Side-chain replacements in an antibody Fv modelled against a BrnT family toxin

The target was a BrnT family toxin from Alphaproteobacteria, with the sequence: MAFGDRIFEDDDHLLIPSIREVDGEERFKVVGIVEEKLFTGVFVWRGDLPRFISVRRSNKGEERTYRTAG

The starting Fv, with heavy chain (HC) and light chain (LC) each numbered sequentially, was: VH: DVQLQESGPSLVKPSQTLSLTCSVTGDSKSSPVWSWIRKFPGNRLEYMGYVFYSGSTHYNPSLKSRISITRDTSKNQYYLDLNSVTTEDTATYYCANWSLDYWGQGTLVTVSA VL: DIVLTQSPATLSVTPGNSVSLSCRASQSRRINLHWYQQKSHESPRLLIKYRHRRASGIPSRFRGRGRGTRFRLSINSVETEDFGMYFCQQTKGRRRTFGGGTKLEIK

The predicted pose of the binder on its target:
């Protein structure tokens, strides 16, 4: 199981659609807690499965969004 | 904040295409994705699908053969087309943002001969 | 597919009393659960997001609880403006499913 998939196991994970400004590429972010730390996975869908582009610690904006739930 | 308004015909004949418009005003940049939802006369709600303002879609599998959601970003409008309607498609149709916390007022579409 | 079963279908209550509405999910993995209110001739209104977080402007008498597959919406001291339909809604990835609803009506 890829580390990014573990982010989805947080019952309070956020799923955020986004469009990358530089090229308009459509993406999703999943934000959630893994091992008591907040992570953001950036991914695209392949069928019903995420294909992660990056997985990193969440930045302060994402953390703020997560704490306020949206 | 964002405001949404559905518009289109209130009566459609069976076998025709139901076509609706969602007009989005206000802070539309807060959502790159816009949804269509319908409520049947038994108070059952069905999520129909969404479109990114950049064009990609995702549809409820039960509707996949009949549904098309498109957009015109210059008008900030989002369109629902539902083909080959029957009386079972009679419902109130809503558009909403990704988070489903902003909804239009809804438009009732009756499908009858 | 995710199936949400709401119970009871209809709940009759005298204003001032408290109620609890149930939502049961067929799956619990990788999903989020939310609650909506819909009064006659109005659009659905988000009440509770992520099981327990009240949406902006929602009175504190509305409370959500639950984990796993079992979820509840409580309304303390029901007011006359609270009568209407209540729906739970699950999101799993790009899929969204509403429960069948509970009608809250005056006793």
């Amino acid at each position: 199981m890829a580390f990014g998939d573990r982010i989805f196991e947080d019952d309070d994970h956020l799923l955020i659609p986004s469009i990358r400004e530089v090229d308009g590429e459509e993406r999703f972010k999943v934000v959630g807690i893994v091992e008591e730390k907040l992570f953001t996975g950036v991914f695209v869908w392949r069928g019903d499965l995420p294909r992660f582009i990056s997985v990193r610690r969440s930045n302060k904006g994402e953390e703020r969004t997560y704490r306020t739930a949206g | 904040d964002v405001q949404l308004q559905e518009s289109g015909p209130s009566l459609v004949k069976p076998s025709q295409t139901l076509s609706l418009t969602c007009s989005v005003t206000g802070d539309s940049k807060s959502s790159p994705v816009w949804s269509w939802i319908r409520k049947f006369p038994g108070n059952r709600l069905e999520y129909m699908g969404y479109v990114f303002y950049s064009g990609s879609t995702h549809y409820n599998p039960s509707l996949k053969s009949r549904i098309s959601i498109t957009r015109d970003t210059s008008k900030n409008q989002y369109y629902l087309d539902l083909n080959s309607v029957t009386t079972e498609d009679t419902a109130t149709y809503y558009c909403a943002n990704w988070s489903l916390d902003y909804w239009g007022q809804g438009t009732l579409v009756t499908v009858s001969a | 597919d995710i199936v949400l079963t709401q119970s009871p279908a209809t709940l009759s209550v005298t204003p001032g009393n408290s109620v609890s509405l149930s939502c049961r999910a067929s799956q619990s993995r990788r999903i989020n659960l939310h609650w909506y209110q819909q009064k006659s001739h109005e659009s659905p209104r988000l009440l509770i997001k992520y099981r327990h977080r009240r949406a902006s402007g929602i009175p504190s008498r509305f409370r959500g609880r639950g984990r796993g597959t079992r979820f509840r919406l409580s309304i303390n001291s029901v007011e006359t403006e609270d009568f209407g339909m209540y729906f739970c809604q699950q999101t799993k990835g790009r899929r969204r499913t509403f429960g069948g609803g509970t009608k809250l009506e005056i006793k």

All structures, and every gain, loss or lack of change in affinity, were computed rather than measured.

The first variant combined HC V33L+S56T with LC I31L+R94I. HC V33 had packed on target P17, HC S56 had hydrogen-bonded to target E26, and LC I31 had grazed target D11 and H13. LC R94 had lain against target W45 and hydrogen-bonded to the G47 backbone. Predicted affinity fell sharply. LC I94 retained the W45 packing without the hydrogen bond, HC L33 left P17, and HC T56 only brushed E26. Any of these losses could have contributed.

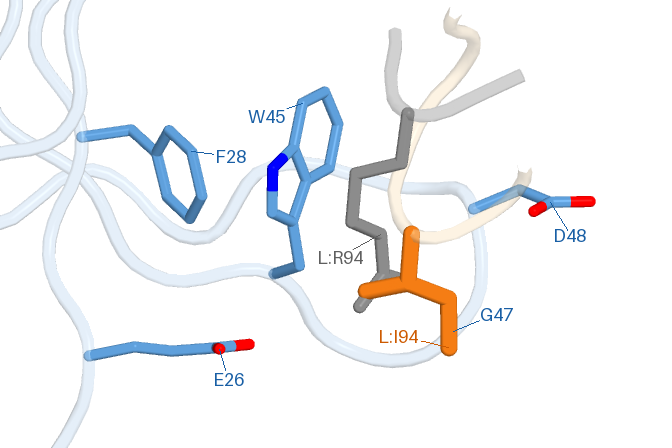
LC R94I near target E26, W45 and G47, with the old side chain gray, the new one orange and target residues blue. In every panel, a dashed line is a polar contact in that particular model; the text goes by what most predictions agree on, which may be fewer bonds.

LC R30G removed a side chain that packed on target F8 and formed a salt bridge with E9. The variant was predicted to bind much more weakly. The pose shifted, leaving the glycine only marginally in contact with target D11 and D12, while HC Y53 lost target I19. A substantial side chain here probably helped anchor the Fv on the target's F8–E9 helix.

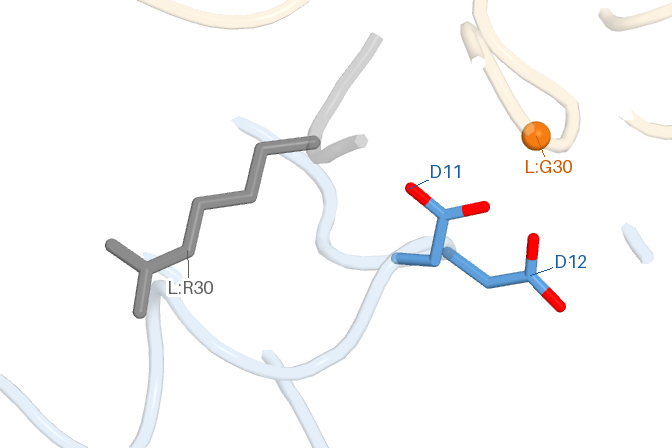
LC R30G with target D11 and D12, the old binder laid onto the new pose.

HC G55I was tested with LC I31V+R51N+G93I. LC R51 had formed a salt bridge with target D12, whereas the others had only skimmed the target: HC G55 at E26, LC I31 at D11 and H13, and LC G93 at L15 and W45. The variant ranked far lower. It could not be placed reliably on the target, so contacts offered no explanation.

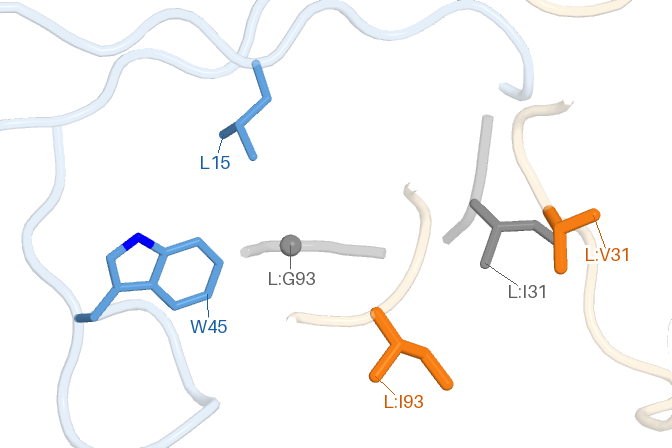
LC G93I+I31V with target L15 and W45, the variant laid onto the baseline pose.

Another variant paired HC G55Y+S56T with LC I31L+Y50F. HC S56 had hydrogen-bonded to target E26, LC Y50 had packed on target D12, L14 and A69, and HC G55 and LC I31 had made only glancing contacts. Predicted binding was much weaker, again without a dependable pose. Both unplaced variants replaced HC G55, hinting that its loop needed glycine's flexibility, but both also changed LC I31.

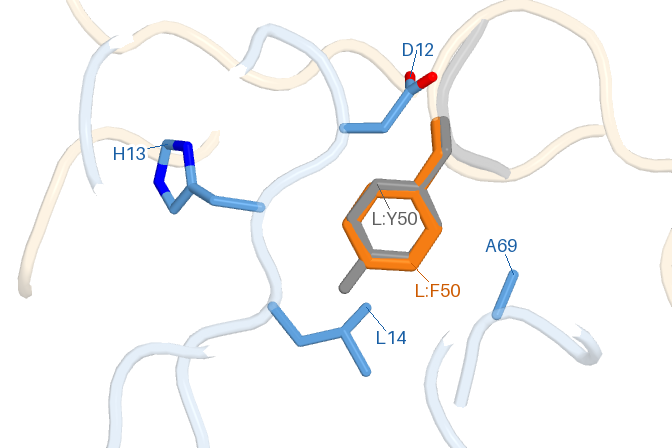
LC Y50F with target D12, L14 and A69, the variant laid onto the baseline pose.

HC F52Y+S99Y altered a phenylalanine that rested on target P17, I19, E26 and F28, and a serine with no stable contact. Predicted affinity increased, and this variant became the baseline. HC Y52 hydrogen-bonded to the backbone of target S18 and R27 and packed on E26, while HC Y99 lightly touched target L15, I16 and P17. HC Y50 gained a hydrogen bond to E26 as HC S54 switched to the target G24 backbone. The hydroxyl of HC Y52 plausibly suited the loop's exposed backbone, although neither replacement was tested alone.

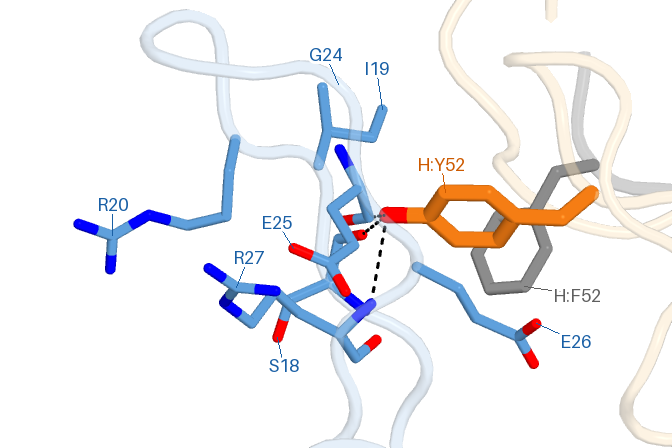
HC F52Y beside target S18, E25, E26 and R27.

In LC G93I+R94Y, the glycine had grazed target L15 and W45. The arginine had packed on W45, hydrogen-bonded to the G47 backbone and, in this baseline, formed a salt bridge with E26. Predicted affinity decreased greatly. Both new residues packed on W45, and LC Y94 also on target D48, but the arginine's polar bonds were gone. As with LC R94I, packing apparently could not substitute for them, though other replacements accompanied both changes.

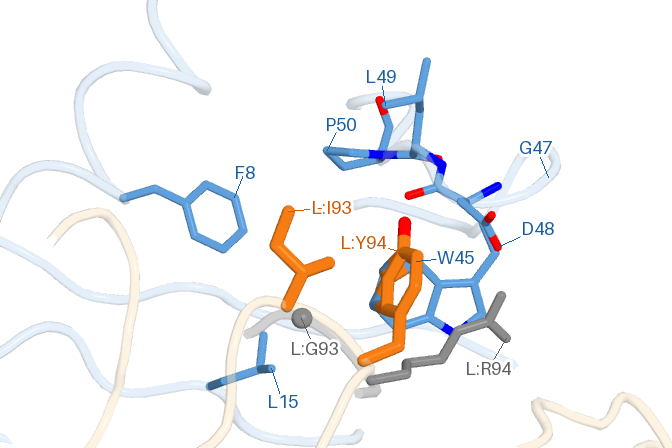
LC G93I+R94Y among target W45, G47 and D48.

HC Y52F+Y99S undid the two tyrosines, giving up the backbone bonds of HC Y52 and the light contacts of HC Y99. With them came LC H52R+R96L, at a histidine that brushed target D12 and an arginine with no stable contact. This variant ranked lower. LC R52 gained a salt bridge with D12, HC F52 returned to target P17 and F28, and neither HC S99 nor LC L96 held a contact. The new ion pair seemingly did not compensate for the lost tyrosines.

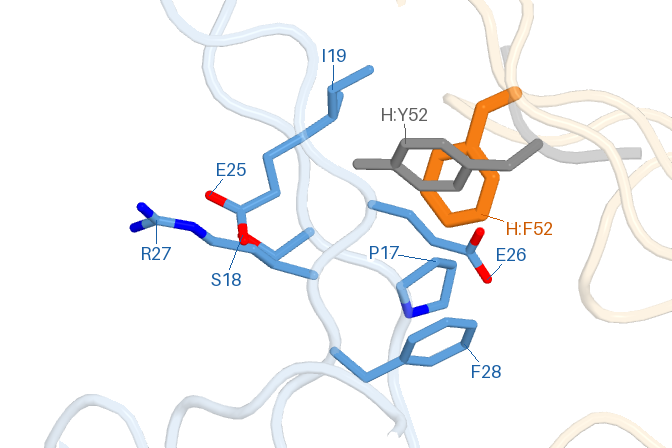
HC Y52F with target P17, S18, E26 and F28.

LC G93Y alone placed a ring where glycine had scarcely reached target L15 and W45. The variant was predicted to bind more tightly and was carried forward. The tyrosine packed on target F8, W45, L49 and P50, probably covering a hydrophobic patch that glycine had left open.

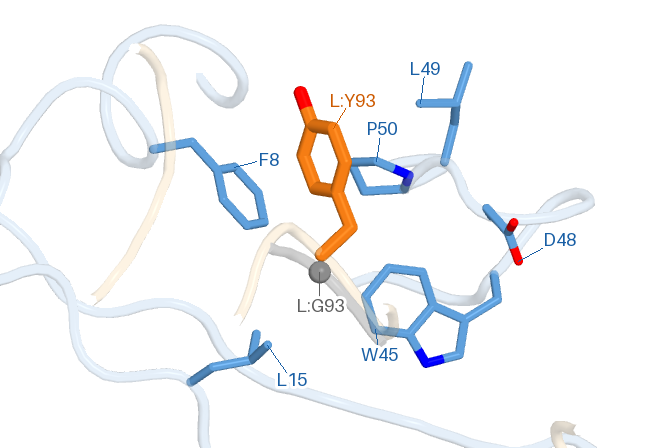
LC G93Y with target F8, W45, L49 and P50.

HC K29I+H58Y was combined with LC N32T+K92R. LC N32 had hydrogen-bonded to the backbone of target D11 and H13 and to the H13 side chain, on which it also packed. HC H58 had grazed target D48, and neither lysine had a stable contact. Predicted affinity rose, and all four replacements entered the baseline. LC T32 kept only the H13 packing, and the other three held no contact. Elsewhere, HC Y50 gained packing on target F28 and LC R29 on target E9, but the contacts did not clearly explain the gain.

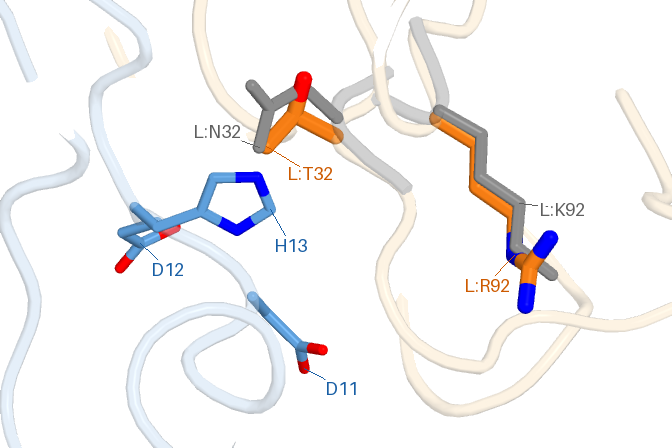
LC N32T+K92R with target D11, D12 and H13.

LC R29I+R51K replaced two arginines facing acidic residues: R29 had formed a salt bridge with target E9, and R51 with target D11 and D12. Predicted binding was far weaker. LC I29 lost contact and LC K51 only skimmed D11, although LC R53 and R67 formed new salt bridges with these aspartates. Lysine kept the charge but perhaps lacked the reach and broad bonding face of arginine; the loss at E9 could equally have been responsible.

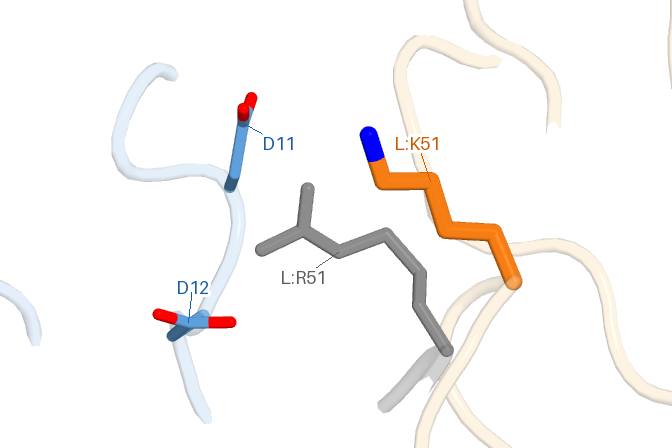
LC R51K beside target D11 and D12.

LC Y93W enlarged the ring lying on target F8, W45, L49 and P50. Predicted affinity decreased. Tryptophan touched the same residues, so the contacts gave no reason, but the bulkier indole may have fitted the patch less well.

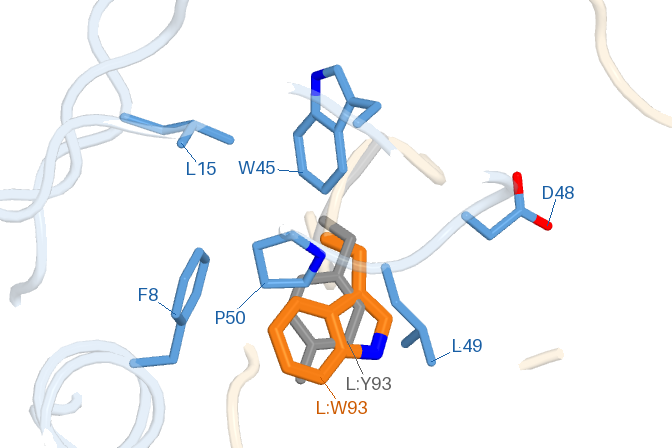
LC Y93W with target F8, W45, L49 and P50.

LC R30F exchanged an arginine that packed on target F8 and E9 and formed a salt bridge with E9. Predicted affinity was essentially unchanged, and the baseline was retained. Phenylalanine packed on both residues without the salt bridge. Together with the earlier glycine result, this suggested that bulk mattered more than charge here.

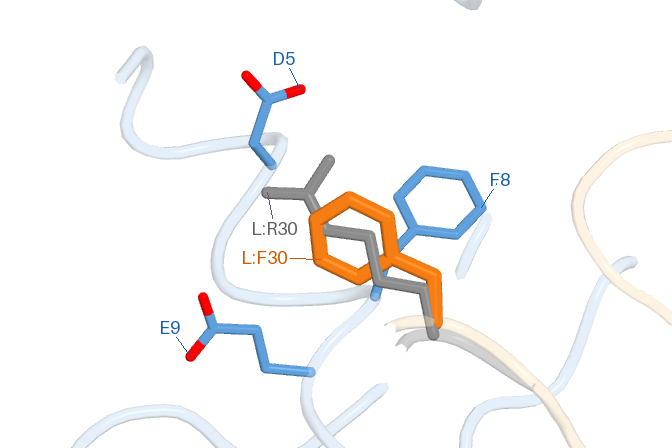
LC R30F near target D5, F8 and E9.

LC R95N replaced an arginine that formed a salt bridge with target D48. Predicted affinity fell steeply. The asparagine reached D48 only through its own backbone, and HC W98 lost its packing and hydrogen bond at target L15. The shorter, neutral side chain had probably released an ion pair that helped position the neighbouring loops.

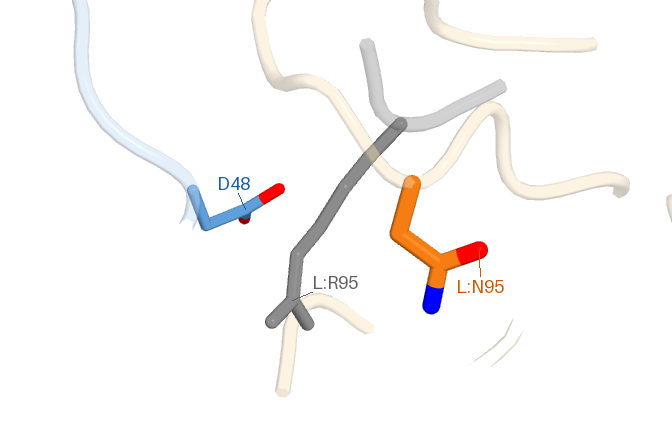
LC R95N beside target D48.

HC P32R+Y52D changed a proline that packed on target P17 and I19, and a tyrosine that by then lay along target S18, E25 and E26, hydrogen-bonding to the S18 and E25 backbone. The variant was predicted to bind far more weakly. HC R32 made no stable contact, and HC D52 sat close to the like-charged E26. Repulsion and lost packing probably both contributed.

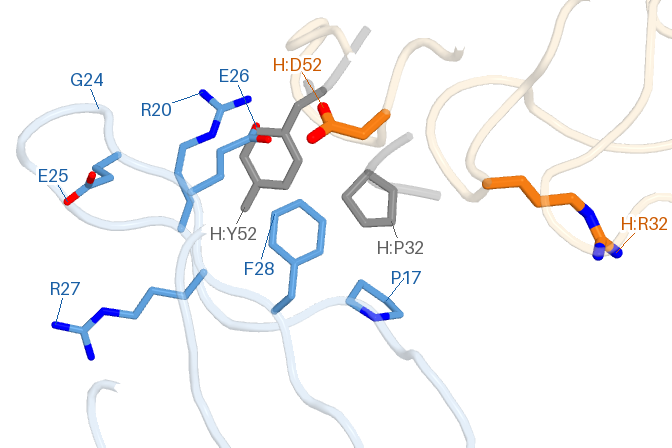
HC P32R+Y52D near target P17, E25 and E26.

HC Y52F+Y53S+Y58N with LC Y93G replaced four tyrosines. HC Y52 had bonded to the target S18 and E25 backbone, HC Y53 had packed on target I19 and bonded to the R20 backbone, and HC Y58 had lacked stable contact. LC Y93 had covered the patch around target W45. The variant ranked much lower. HC F52 packed without hydrogen bonds, HC S53 only brushed I19, HC N58 made no contact, and LC G93 uncovered the patch. This agreed with the earlier gains from tyrosine without apportioning the loss.

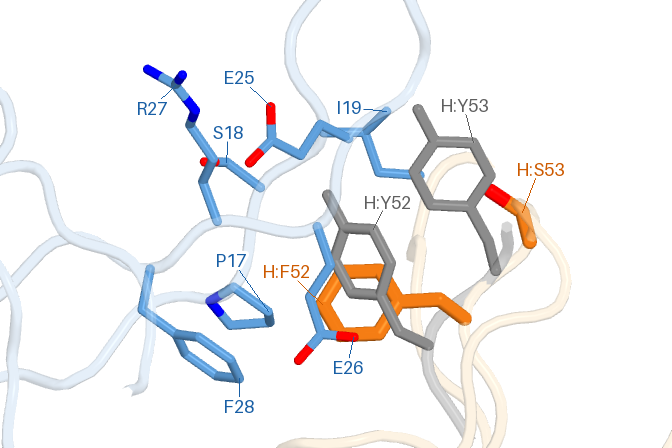
HC Y52F+Y53S with target P17, S18, I19 and E26.

The best design carried HC K29I+F52Y+H58Y+S99Y and LC N32T+K92R+G93Y. It had a confidently modelled interface and ranked far higher than the starting Fv. Its sequence was: VH: DVQLQESGPSLVKPSQTLSLTCSVTGDSISSPVWSWIRKFPGNRLEYMGYVYYSGSTYYNPSLKSRISITRDTSKNQYYLDLNSVTTEDTATYYCANWYLDYWGQGTLVTVSA VL: DIVLTQSPATLSVTPGNSVSLSCRASQSRRITLHWYQQKSHESPRLLIKYRHRRASGIPSRFRGRGRGTRFRLSINSVETEDFGMYFCQQTRYRRRTFGGGTKLEIK

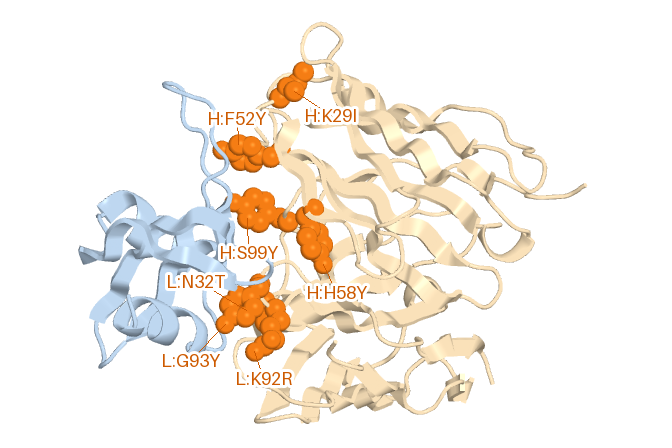
The final complex, with the target pale blue, the binder pale orange and side chains that differ from the start as orange spheres.

Overall, the predictions favored aromatic packing combined with arginines facing the target's acidic residues. Single replacements gave the clearest guidance: tyrosine rather than glycine or tryptophan at LC 93 for the target F8, W45, L49 and P50 patch, arginine at LC 95 for target D48, and a large side chain, arginine or phenylalanine, at LC 30 for target F8 and E9. Combined replacements, less conclusively, supported tyrosines at HC 52 and 53 along the target S18–E26 loop and arginines at LC 29, 51 and 94 for target E9, D11/D12 and E26, respectively. HC P32, V33 and W98 supplied packing around target P17, and LC Y50 covered target L14 and A69. The predictions disfavored removing the side chain at LC 30, neutralizing LC R95, and combinations that placed an acid beside target E26, traded LC R94 for packing alone, or enlarged HC G55.